# Antibody recognition of a family 2 glycosyltransferase

The starting design is an antibody Fv set against a glycosyltransferase family 2 protein from Enterobacteriaceae, possibly just one domain of it. All structures and binding outcomes here come from computational prediction, and none from experiment.

Target sequence: MKEDVYLSIIIPVYNVIDHLDKCVDSITLQNNELVEAIFVNDGSTDGSDLYLESRCSGKDNIKVINK

Starting design: VH: QVQLVQSGAEVKKPGASVKVSCKASGYTFTNSWMHWVRQAPGQGLEWMGTIVTGSGYLNYAQKFQGRVSMTRDTSTSTVYMELSSLRYEDTAVYYCARIDIVYNPSTKKLTFGSEAYWGQGTLVTVSS VL: QSVLTQPASVSGSPGQSITISCTGTSSNVGFFGYVSWYQQHPGKAPKLMIYEDSKRPSGVSSRFSGSKSGNTASLTISGLQAEDEADYYCFSLAENSTVVFGGGTKLTVL

Modelled complex:
């Protein structure tokens, strides 16, 4: 079932903690199992990585990759 | 009851490695923010790094980058800290601690929460 | 690695109030803005006394209070008791998602 993801949205993240609430809220409100979001954190220094770990841990359709 | 139980004291020679374990019980192990903190004799507390047990997120203090490795085993509810290329100044008590970092949507800020749980500490002695 | 600045020691007599300062920078205390305080008795693990600058966890005496102004946090202990003799550390989240402790303050109750 989960390997049937229809669309993967890749979201690059670098020092954007002030914008992540709106982005994550828009994804979580969709409640669409066929769509996944993949946040790619490119070495943020502003706490964007901590935000993503705190908000997105345990969500099936959201993945976080820390480079 | 939340408990963090660490492995026993170790004596190592310079240049060796040590791996300290920290077994958690009394709570859901996944989604825990686990920190390793050491304290040299007569000295203060020094943060070494953080692992999130669910995702495997890692952040190491720069001082230890390249010498420290933190891992977890969710099947045994255990986190590990391995420190390599040991020196005499690595002699310390090593603590694991669960201190969650939380996002508060009302204030829009990241903070440490109201609860902190610490292991009993593991003395690692580096001597020739 | 940066260390939050605390006095090395403070002392007070039973029943007095004392204050321990903790000064950081814009890269730590001033970055996320919250400070926690830990108490440590000899041979024991640290115990959380104050979180989010001024809040007490359940089971911590109201004799312990915290405040912050700018990049300086303060822990105040009123009605000093012999068991308050310990080491005290401030603790903050910092830039680059790191964690920083203060250098520690030894409290002696005379």
């Amino acid at each position: 079932m989960k390997e049937d993801v229809y669309l993967s949205i890749i979201i690059p993240v670098y020092n954007v903690i002030d914008h992540l609430d709106k982005c994550v809220d828009s994804i979580t409100l969709q409640n669409n199992e066929l769509v996944e979001a993949i946040f790619v954190n490119d070495g943020s220094t502003d706490g964007s990585d901590l935000y993503l770990e705190s908000r997105c841990s345990g969500k099936d359709n959201i993945k976080v990759i820390n480079k | 009851q939340v408990q963090l139980v660490q492995s026993g004291a170790e004596v190592k020679k310079p240049g060796a490695s040590v791996k300290v374990s920290c077994k958690a019980s009394g709570y859901t192990f996944t989604n825990s923010w686990m920190h390793w903190v050491r304290q040299a004799p007569g000295q203060g507390l020094e943060w070494m790094g953080t692992i999130v047990t669910g995702s495997g997120y890692l952040n190491y203090a720069q001082k230890f980058q390249g010498r420290v490795s933190m891992t977890r085993d969710t099947s045994t509810s255990t986190v590990y800290m391995e420190l390599s290329s040991l020196r005499y100044e690595d002699t310390a008590v090593y603590y694991c601690a669960r201190i969650d970092i939380v996002y508060n949507p009302s204030t829009k800020k990241l903070t440490f929460g109201s609860e902190a749980y610490w292991g009993q500490g593991t003395l690692v002695t580096v001597s020739s | 690695q940066s260390v939050l600045t605390q006095p090395a020691s403070v002392s007070g007599s039973p029943g007095q109030s004392i204050t321990i300062s903790c000064t950081g920078t814009s890269s730590n205390v001033g970055f996320f803005g919250y400070v926690s305080w830990y108490q440590q008795h000899p041979g024991k693990a640290p115990k959380l006394m104050i979180y989010e600058d001024s809040k007490r966890p359940s089971g911590v005496s109201s004799r312990f209070s915290g405040s912050k102004s700018g990049n300086t946090a303060s822990l105040t202990i009123s009605g000093l008791q012999a068991e308050d003799e310990a080491d005290y550390y401030c603790f903050s989240l910092a830039e680059n998602s790191t964690v920083v402790f203060g250098g520690g303050t030894k409290l002696t109750v005379l």

The prefixes H: and L: mark the antibody's heavy and light chains, each numbered sequentially; unprefixed residues belong to the target.

The Fv sits over the helix running from Asp49 to Arg55. H:Trp33, H:Tyr57, H:Ile101, H:Leu110, L:Leu93 and L:Ser97 surround Leu50. H:Tyr57 and L:Ser97 hydrogen-bond to Asp49, and H:Ser55 to Glu53. On one side, the light chain covers the loop from Thr45 to Gly47; on another, H:Tyr103 and H:Lys108 reach Asp21 in a second helix. This is the initial working design, against which candidates are compared until one replaces it.

## 1. L:Leu93Ile and L:Asn96Asp

These two CDR-L3 mutations make the candidate far less likely to bind, by the model. Originally L:Leu93 rests against Leu50 and L:Asn96 shares a backbone hydrogen bond with Thr45; the candidate has no reliable placement. Aspartate may be unwelcome near the acidic Asp46 and Asp49, though isoleucine's different branching could also matter.

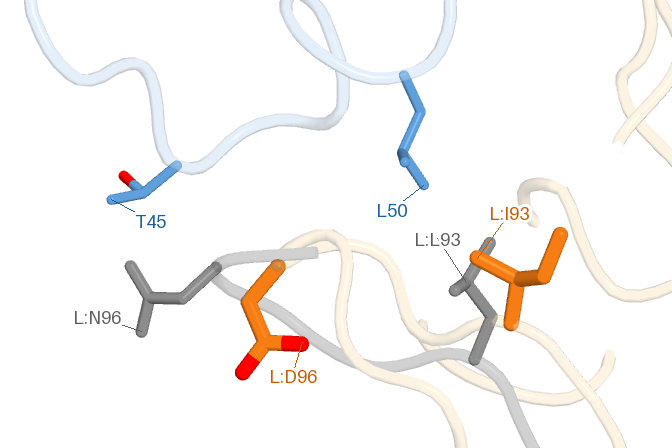
L:Asn96Asp and L:Leu93Ile near Thr45 and Leu50, with old side chains gray, new ones orange and target residues blue. Here and below, any dashes link polar atoms that lie close in one sampled model; a bond that most other predictions lack is treated as absent in the text.

## 2. H:Tyr57Asp and H:Ile101Ala

Predicted affinity is much lower with this pair. In CDR-H2, the tyrosine bonds to Asp49 and lies across Leu50, Glu53 and Asn66, while H:Ile101 in CDR-H3 also meets Leu50. The model cannot place the candidate with confidence, plausibly because both mutations remove hydrophobic cover and one adds an acid among acids.

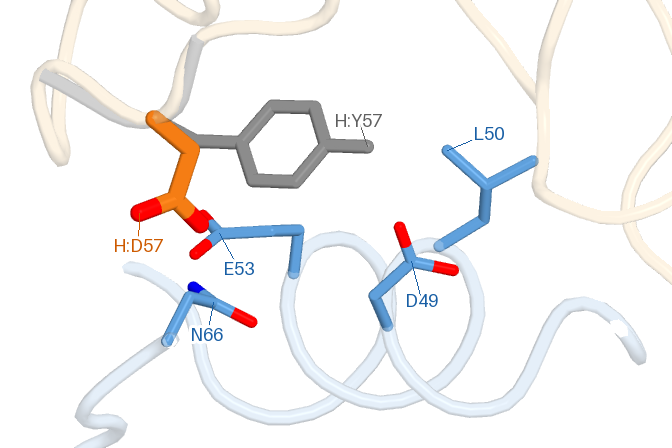
H:Tyr57Asp, laid onto the earlier design's pose, with Asp49, Leu50, Glu53 and Asn66.

## 3. H:Tyr57Leu and L:Glu95Gly

The result is a large predicted loss, with no dependable binding geometry. Leucine is hydrophobic but offers neither tyrosine's flat ring nor its hydroxyl for Asp49. L:Glu95 only grazes Thr45, although glycine there could loosen CDR-L3.

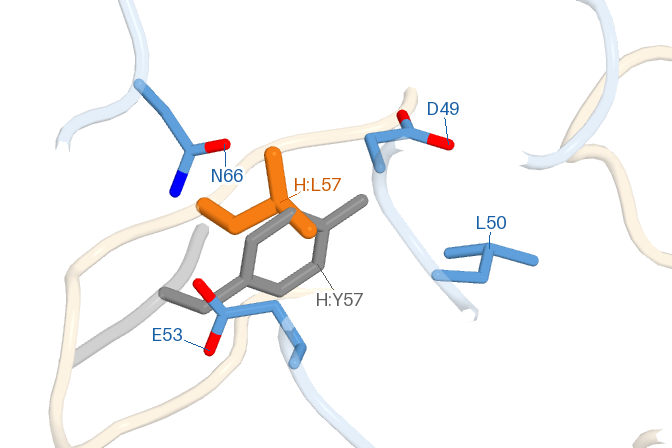
H:Tyr57Leu with Asp49, Leu50, Glu53 and Asn66.

## 4. H:Ser55Thr, H:Tyr57Lys and H:Tyr103Phe

By the model, this candidate is much less likely to bind. The original side chains hydrogen-bond to Glu53, Asp49 and Asp21 respectively, and with all three changed the pose is uncertain. A lysine facing acidic residues is not enough to rescue this combination.

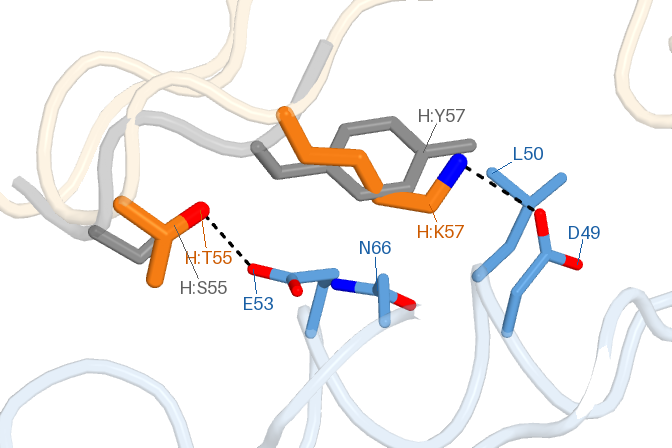
H:Tyr57Lys and H:Ser55Thr with Asp49, Leu50, Glu53 and Asn66.

## 5. H:Ser32Tyr, L:Phe31Gly and L:Asn96Ser

Together these bring a steep predicted loss, and no trustworthy complex emerges. H:Ser32 has no lasting target contact, but L:Phe31 in CDR-L1 leans on Asp46 and L:Asn96 on Thr45. Shrinking both may weaken the hold on that loop.

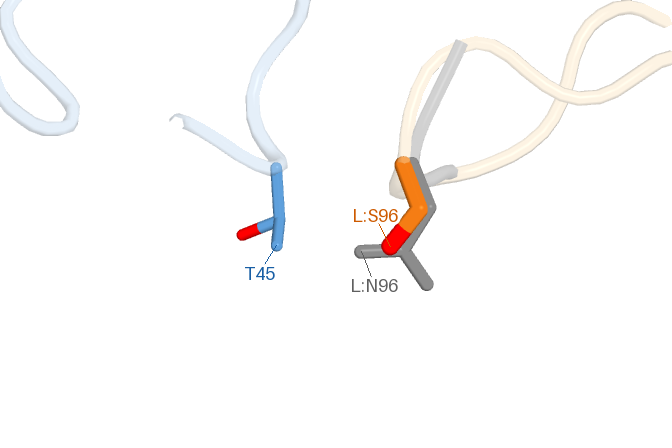
L:Asn96Ser beside Thr45.

## 6. H:Phe29Ser and H:Tyr103Ile

Predicted affinity is higher, and this candidate becomes the working design. Position H:29 stays clear of the target. In CDR-H3, tyrosine's hydrogen bonds to Asp21 and, through its backbone, Ser54 give way to isoleucine nestled against Tyr51, Ser54 and Arg55. H:Lys108 also loses its salt bridge to Asp21. A close nonpolar fit on the helix may outweigh those polar links, although an indirect effect of H:Ser29 cannot be excluded.

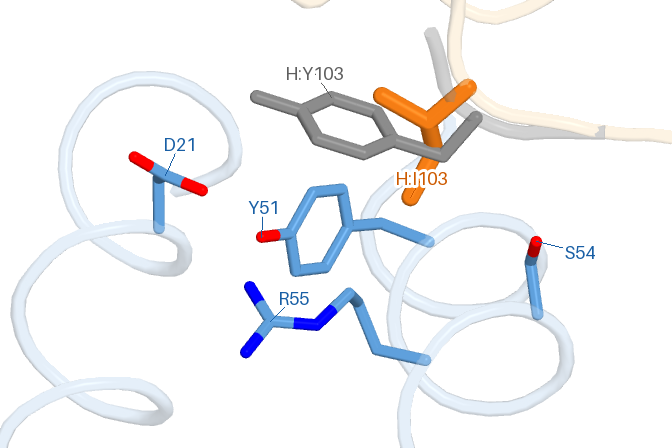
H:Tyr103Ile with Asp21, Tyr51, Ser54 and Arg55.

## 7. L:Phe31Asn, L:Asn96His and L:Ser97Arg

The model rates this candidate far less likely to bind. Arginine turns serine's hydrogen bond with Asp49 into a salt bridge, and histidine keeps the backbone bond to Thr45. However, L:31 lets go of Asp46, L:96 fits less closely against Thr45, and both L:97 and H:Ile101 leave Leu50. The new charge pair apparently cannot repay the lost packing.

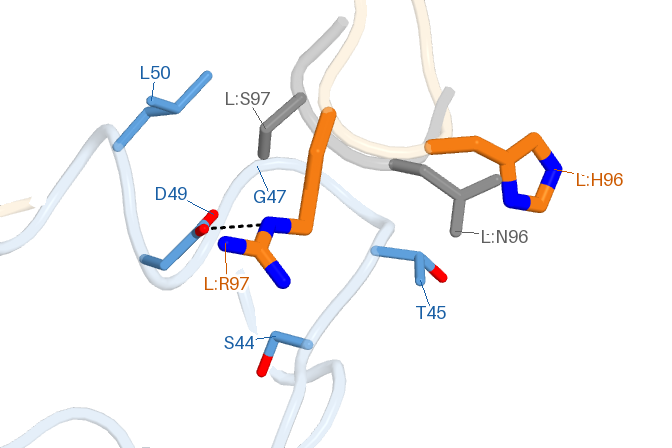
L:Ser97Arg and L:Asn96His with Ser44, Thr45, Gly47, Asp49 and Leu50.

## 8. H:Val52Leu, H:Leu110Pro and L:Glu95Tyr

The three mutations yield a predicted gain and are carried forward. In CDR-H2, the longer leucine settles against Glu53, which valine only skims. Proline keeps Leu50 and exchanges Gly47 for Ile17, and its ring may stiffen CDR-H3. L:Tyr95 merely brushes Thr45, as glutamate does, but removes a negative charge near an acidic surface. H:Lys108 now touches Asp21. Any of the three could contribute.

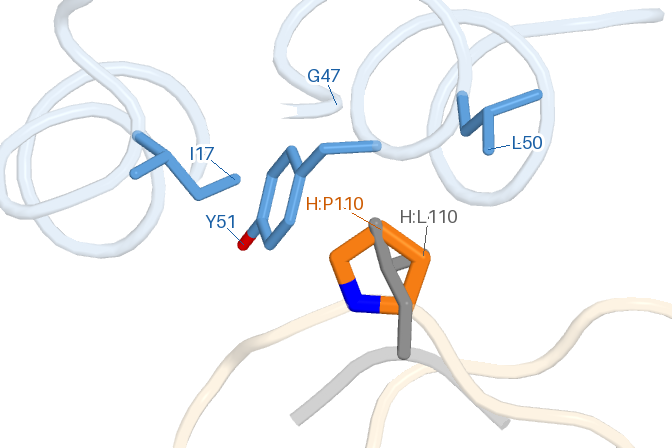
H:Leu110Pro with Ile17, Gly47, Leu50 and Tyr51.

## 9. H:Leu52Trp and H:Tyr57Asn

Predicted affinity falls sharply, and the model finds no convincing way to seat the antibody. Tryptophan may crowd the space leucine occupies beside Glu53, while asparagine is probably too short to reproduce tyrosine's bond to Asp49 and its cover over Leu50.

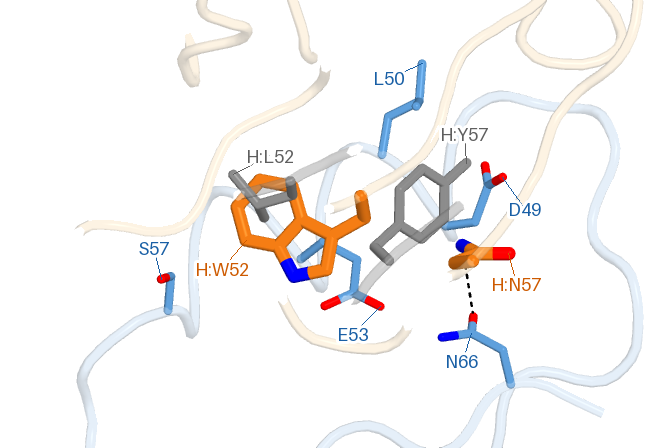
H:Tyr57Asn and H:Leu52Trp with Asp49, Leu50, Glu53, Ser57 and Asn66.

## 10. H:Leu52Phe and L:Ser97Ile

This pair gives a large predicted loss and an unresolved pose. Phenylalanine adds bulk next to Glu53, and isoleucine removes the hydroxyl with which L:Ser97 bonds to Asp49. Either crowding or an unpartnered carboxylate could be responsible.

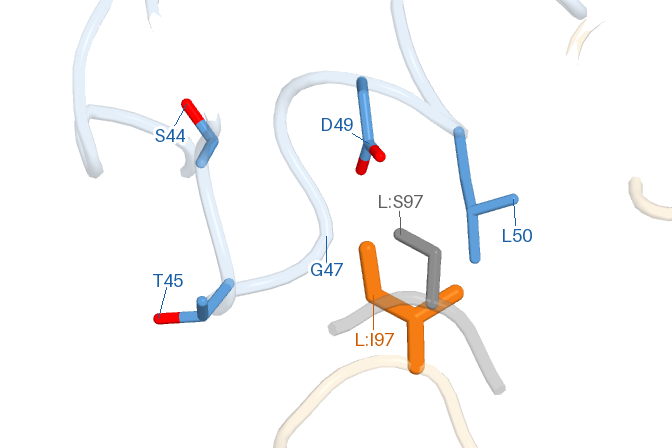
L:Ser97Ile with Ser44, Thr45, Gly47, Asp49 and Leu50.

## 11. H:Trp33Arg and H:Pro110Leu

Binding becomes much less likely, by the model, and the arrangement of the complex is in doubt. H:Trp33 in CDR-H1 spans Leu50, Glu53 and Ser54, while H:Pro110 bridges Ile17 and Leu50. Since earlier designs accommodate leucine at H:110, the likelier cause is exchanging the broad indole for a flexible, charged chain.

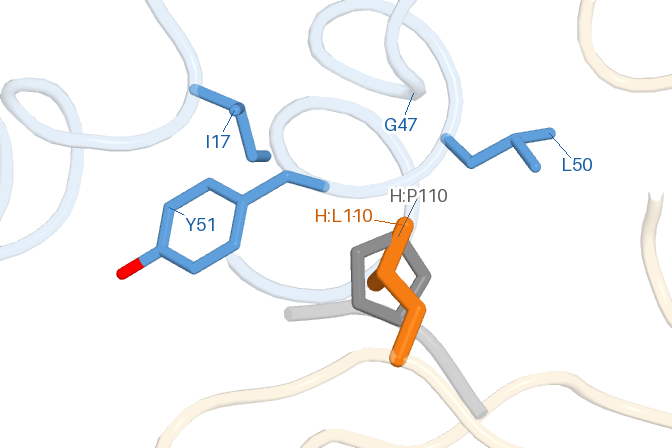
H:Pro110Leu with Ile17, Gly47, Leu50 and Tyr51.

## 12. H:Leu52Val and H:Ile103Tyr

Restoring these two starting residues lowers predicted affinity. Valine hardly reaches Glu53. Tyrosine keeps isoleucine's neighbors Tyr51, Ser54 and Arg55 and regains the bond to Asp21, but H:Ile101 loses a backbone hydrogen bond to Ser54 and H:Pro110 parts from Ile17. The larger ring may shift CDR-H3.

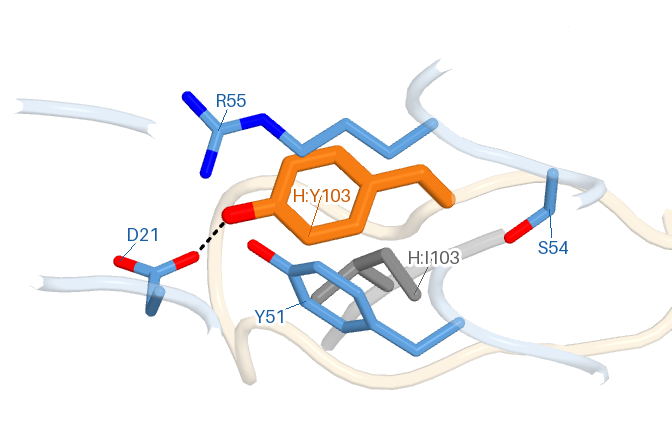
H:Ile103Tyr with Asp21, Tyr51, Ser54 and Arg55.

## 13. H:Leu52Tyr, H:Tyr57Gln and H:Ile103Tyr

Here predicted affinity is far lower, with no credible docking. Rings replace the compact side chains beside Glu53 and Tyr51, and the ring over Asp49 and Leu50 disappears. Every aromatic tried at H:52 accompanies a large loss, though always alongside other interface mutations.

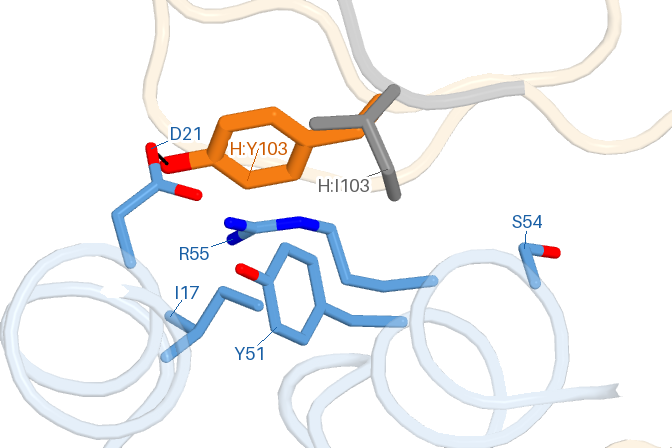
H:Ile103Tyr with Ile17, Asp21, Tyr51, Ser54 and Arg55.

## 14. H:Ile103Tyr and L:Phe31Tyr

The candidate is less likely to bind, by the model. L:Tyr31 fails to keep phenylalanine's contact with Asp46. H:Tyr103 again bonds to Asp21, and again the H:Ile101–Ser54 and H:Pro110–Ile17 contacts vanish. That recurrence with a different companion mutation suggests that tyrosine disturbs the neighboring CDR-H3 contacts.

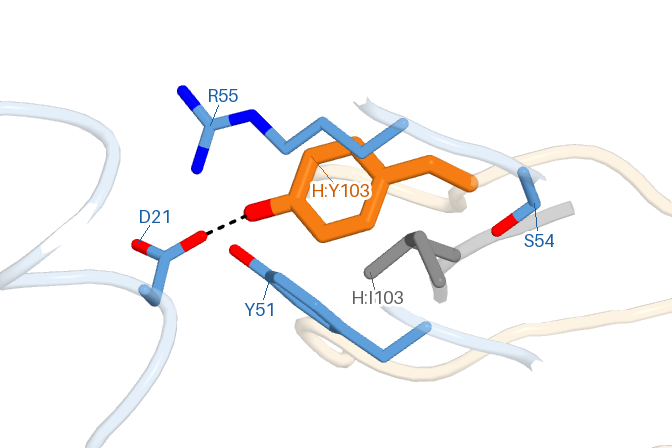
H:Ile103Tyr with Asp21, Tyr51, Ser54 and Arg55.

## 15. H:Gly54Glu and H:Ile103Phe

A large predicted loss follows. Glutamate in CDR-H2 meets Ser57 and Gly58, where glycine scarcely reaches Ser57, but it adds an acid near Glu53. Phenylalanine lies against Leu50 and Tyr51, abandoning Ser54 and Arg55. The same H:Ile101 and H:Pro110 contacts disappear, as does that of L:Phe31 with Asp46. The trouble at H:103 may therefore be the ring itself.

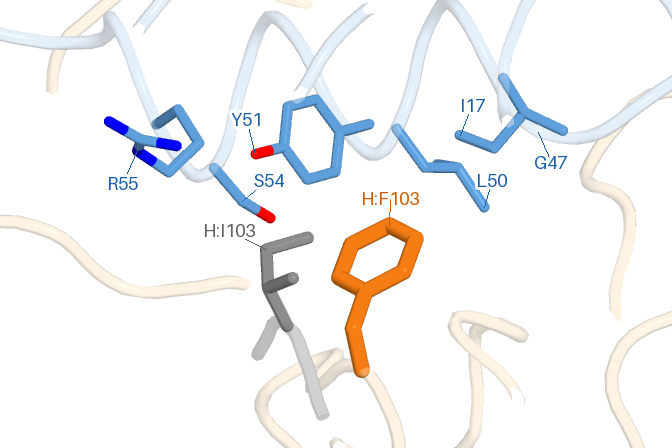
H:Ile103Phe with Ile17, Gly47, Leu50, Tyr51, Ser54 and Arg55.

## 16. H:Leu52Ile, L:Leu93Phe and L:Ser97Gln

Predicted affinity drops greatly. Yet isoleucine still meets Glu53, phenylalanine still meets Leu50, and glutamine keeps both Leu50 and the bond to Asp49. L:Tyr95 gains contact with Asp46, while H:Ile103 loses Arg55. These small differences do not explain so large a drop.

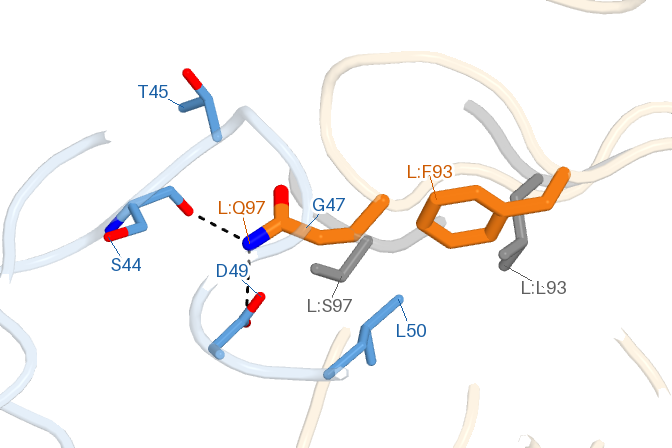
L:Ser97Gln and L:Leu93Phe with Ser44, Thr45, Gly47, Asp49 and Leu50.

## 17. L:Asn28Asp and L:Ala94Gly

With these mutations the antibody is more likely to bind, by the model, and both enter the working design. Neither position has a persistent target contact before or after, so direct interactions offer no explanation. An adjustment of CDR-L1 or CDR-L3 is possible.

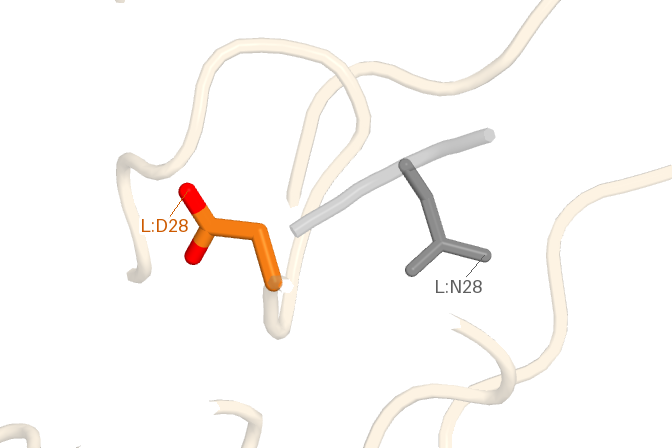
L:Asn28Asp, with the old binder laid onto the new pose and no target residue close enough to be drawn.

## 18. H:Tyr57Phe and L:Asn96Gly

The outcome is a predicted loss. Phenylalanine still covers Asp49, Leu50 and Glu53 and also reaches Asn66, but cannot hydrogen-bond to Asp49. Glycine gives up the backbone bond to Thr45 and nearly all contact with it. Either missing bond could matter. The antibody still finds a pose, unlike with every other replacement of H:Tyr57, which suggests that the ring helps to seat it.

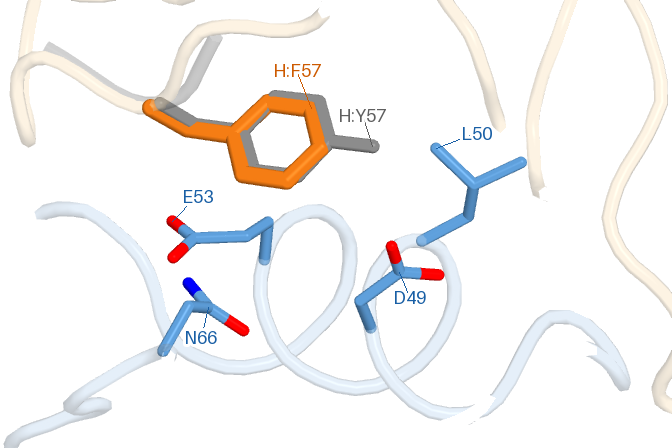
H:Tyr57Phe with Asp49, Leu50, Glu53 and Asn66.

## The final design

Candidate 17 is the best overall, with a confidently modelled interface and far higher predicted affinity than the start. It carries H:Phe29Ser, H:Val52Leu, H:Tyr103Ile, H:Leu110Pro, L:Asn28Asp, L:Ala94Gly and L:Glu95Tyr.

Final sequence: VH: QVQLVQSGAEVKKPGASVKVSCKASGYTSTNSWMHWVRQAPGQGLEWMGTILTGSGYLNYAQKFQGRVSMTRDTSTSTVYMELSSLRYEDTAVYYCARIDIVINPSTKKPTFGSEAYWGQGTLVTVSS VL: QSVLTQPASVSGSPGQSITISCTGTSSDVGFFGYVSWYQQHPGKAPKLMIYEDSKRPSGVSSRFSGSKSGNTASLTISGLQAEDEADYYCFSLGYNSTVVFGGGTKLTVL

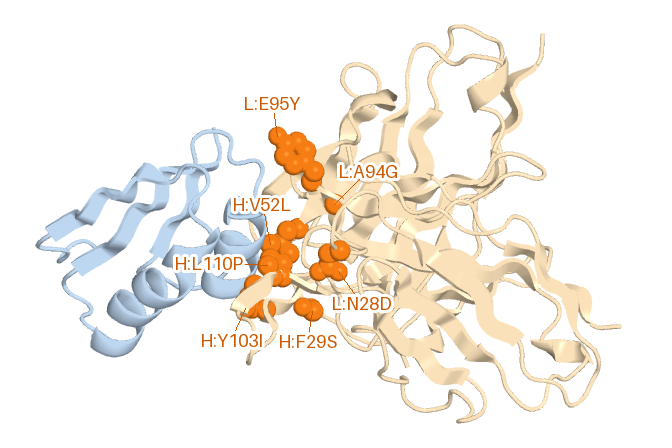
The whole final complex, with the target pale blue, the binder pale orange and side chains that differ from the start as orange spheres.

## What the target wants from a binder

Because the mutations come in groups, preferences at single positions remain inferences. The predictions favor a close enclosure of Leu50 by H:Trp33, H:Tyr57, H:Pro110 and L:Leu93, with small or aromatic hydroxyl donors serving the neighboring acids: H:Tyr57 and L:Ser97 for Asp49, and H:Ser55 for Glu53.

Along the helix they favor moderate aliphatic side chains, with leucine at H:52 against Glu53 and isoleucine at H:103 against Tyr51, Ser54 and Arg55. This arrangement lets the H:Ile101 backbone bond to Ser54 and H:Pro110 reach Ile17. At the edges, the best design holds the Thr45–Asp46 loop with L:Phe31, L:Phe32, L:Tyr95 and L:Asn96, and pairs H:Lys109 with Asp18 and H:Asn31 with Ser57.

The predictions argue against removing the rings at H:33, H:57 or L:31, placing aromatics at H:52 or H:103, enlarging L:Ser97, and adding acids directly at this acidic interface. They also disfavor buying a hydrogen bond or salt bridge at the cost of the surrounding fit.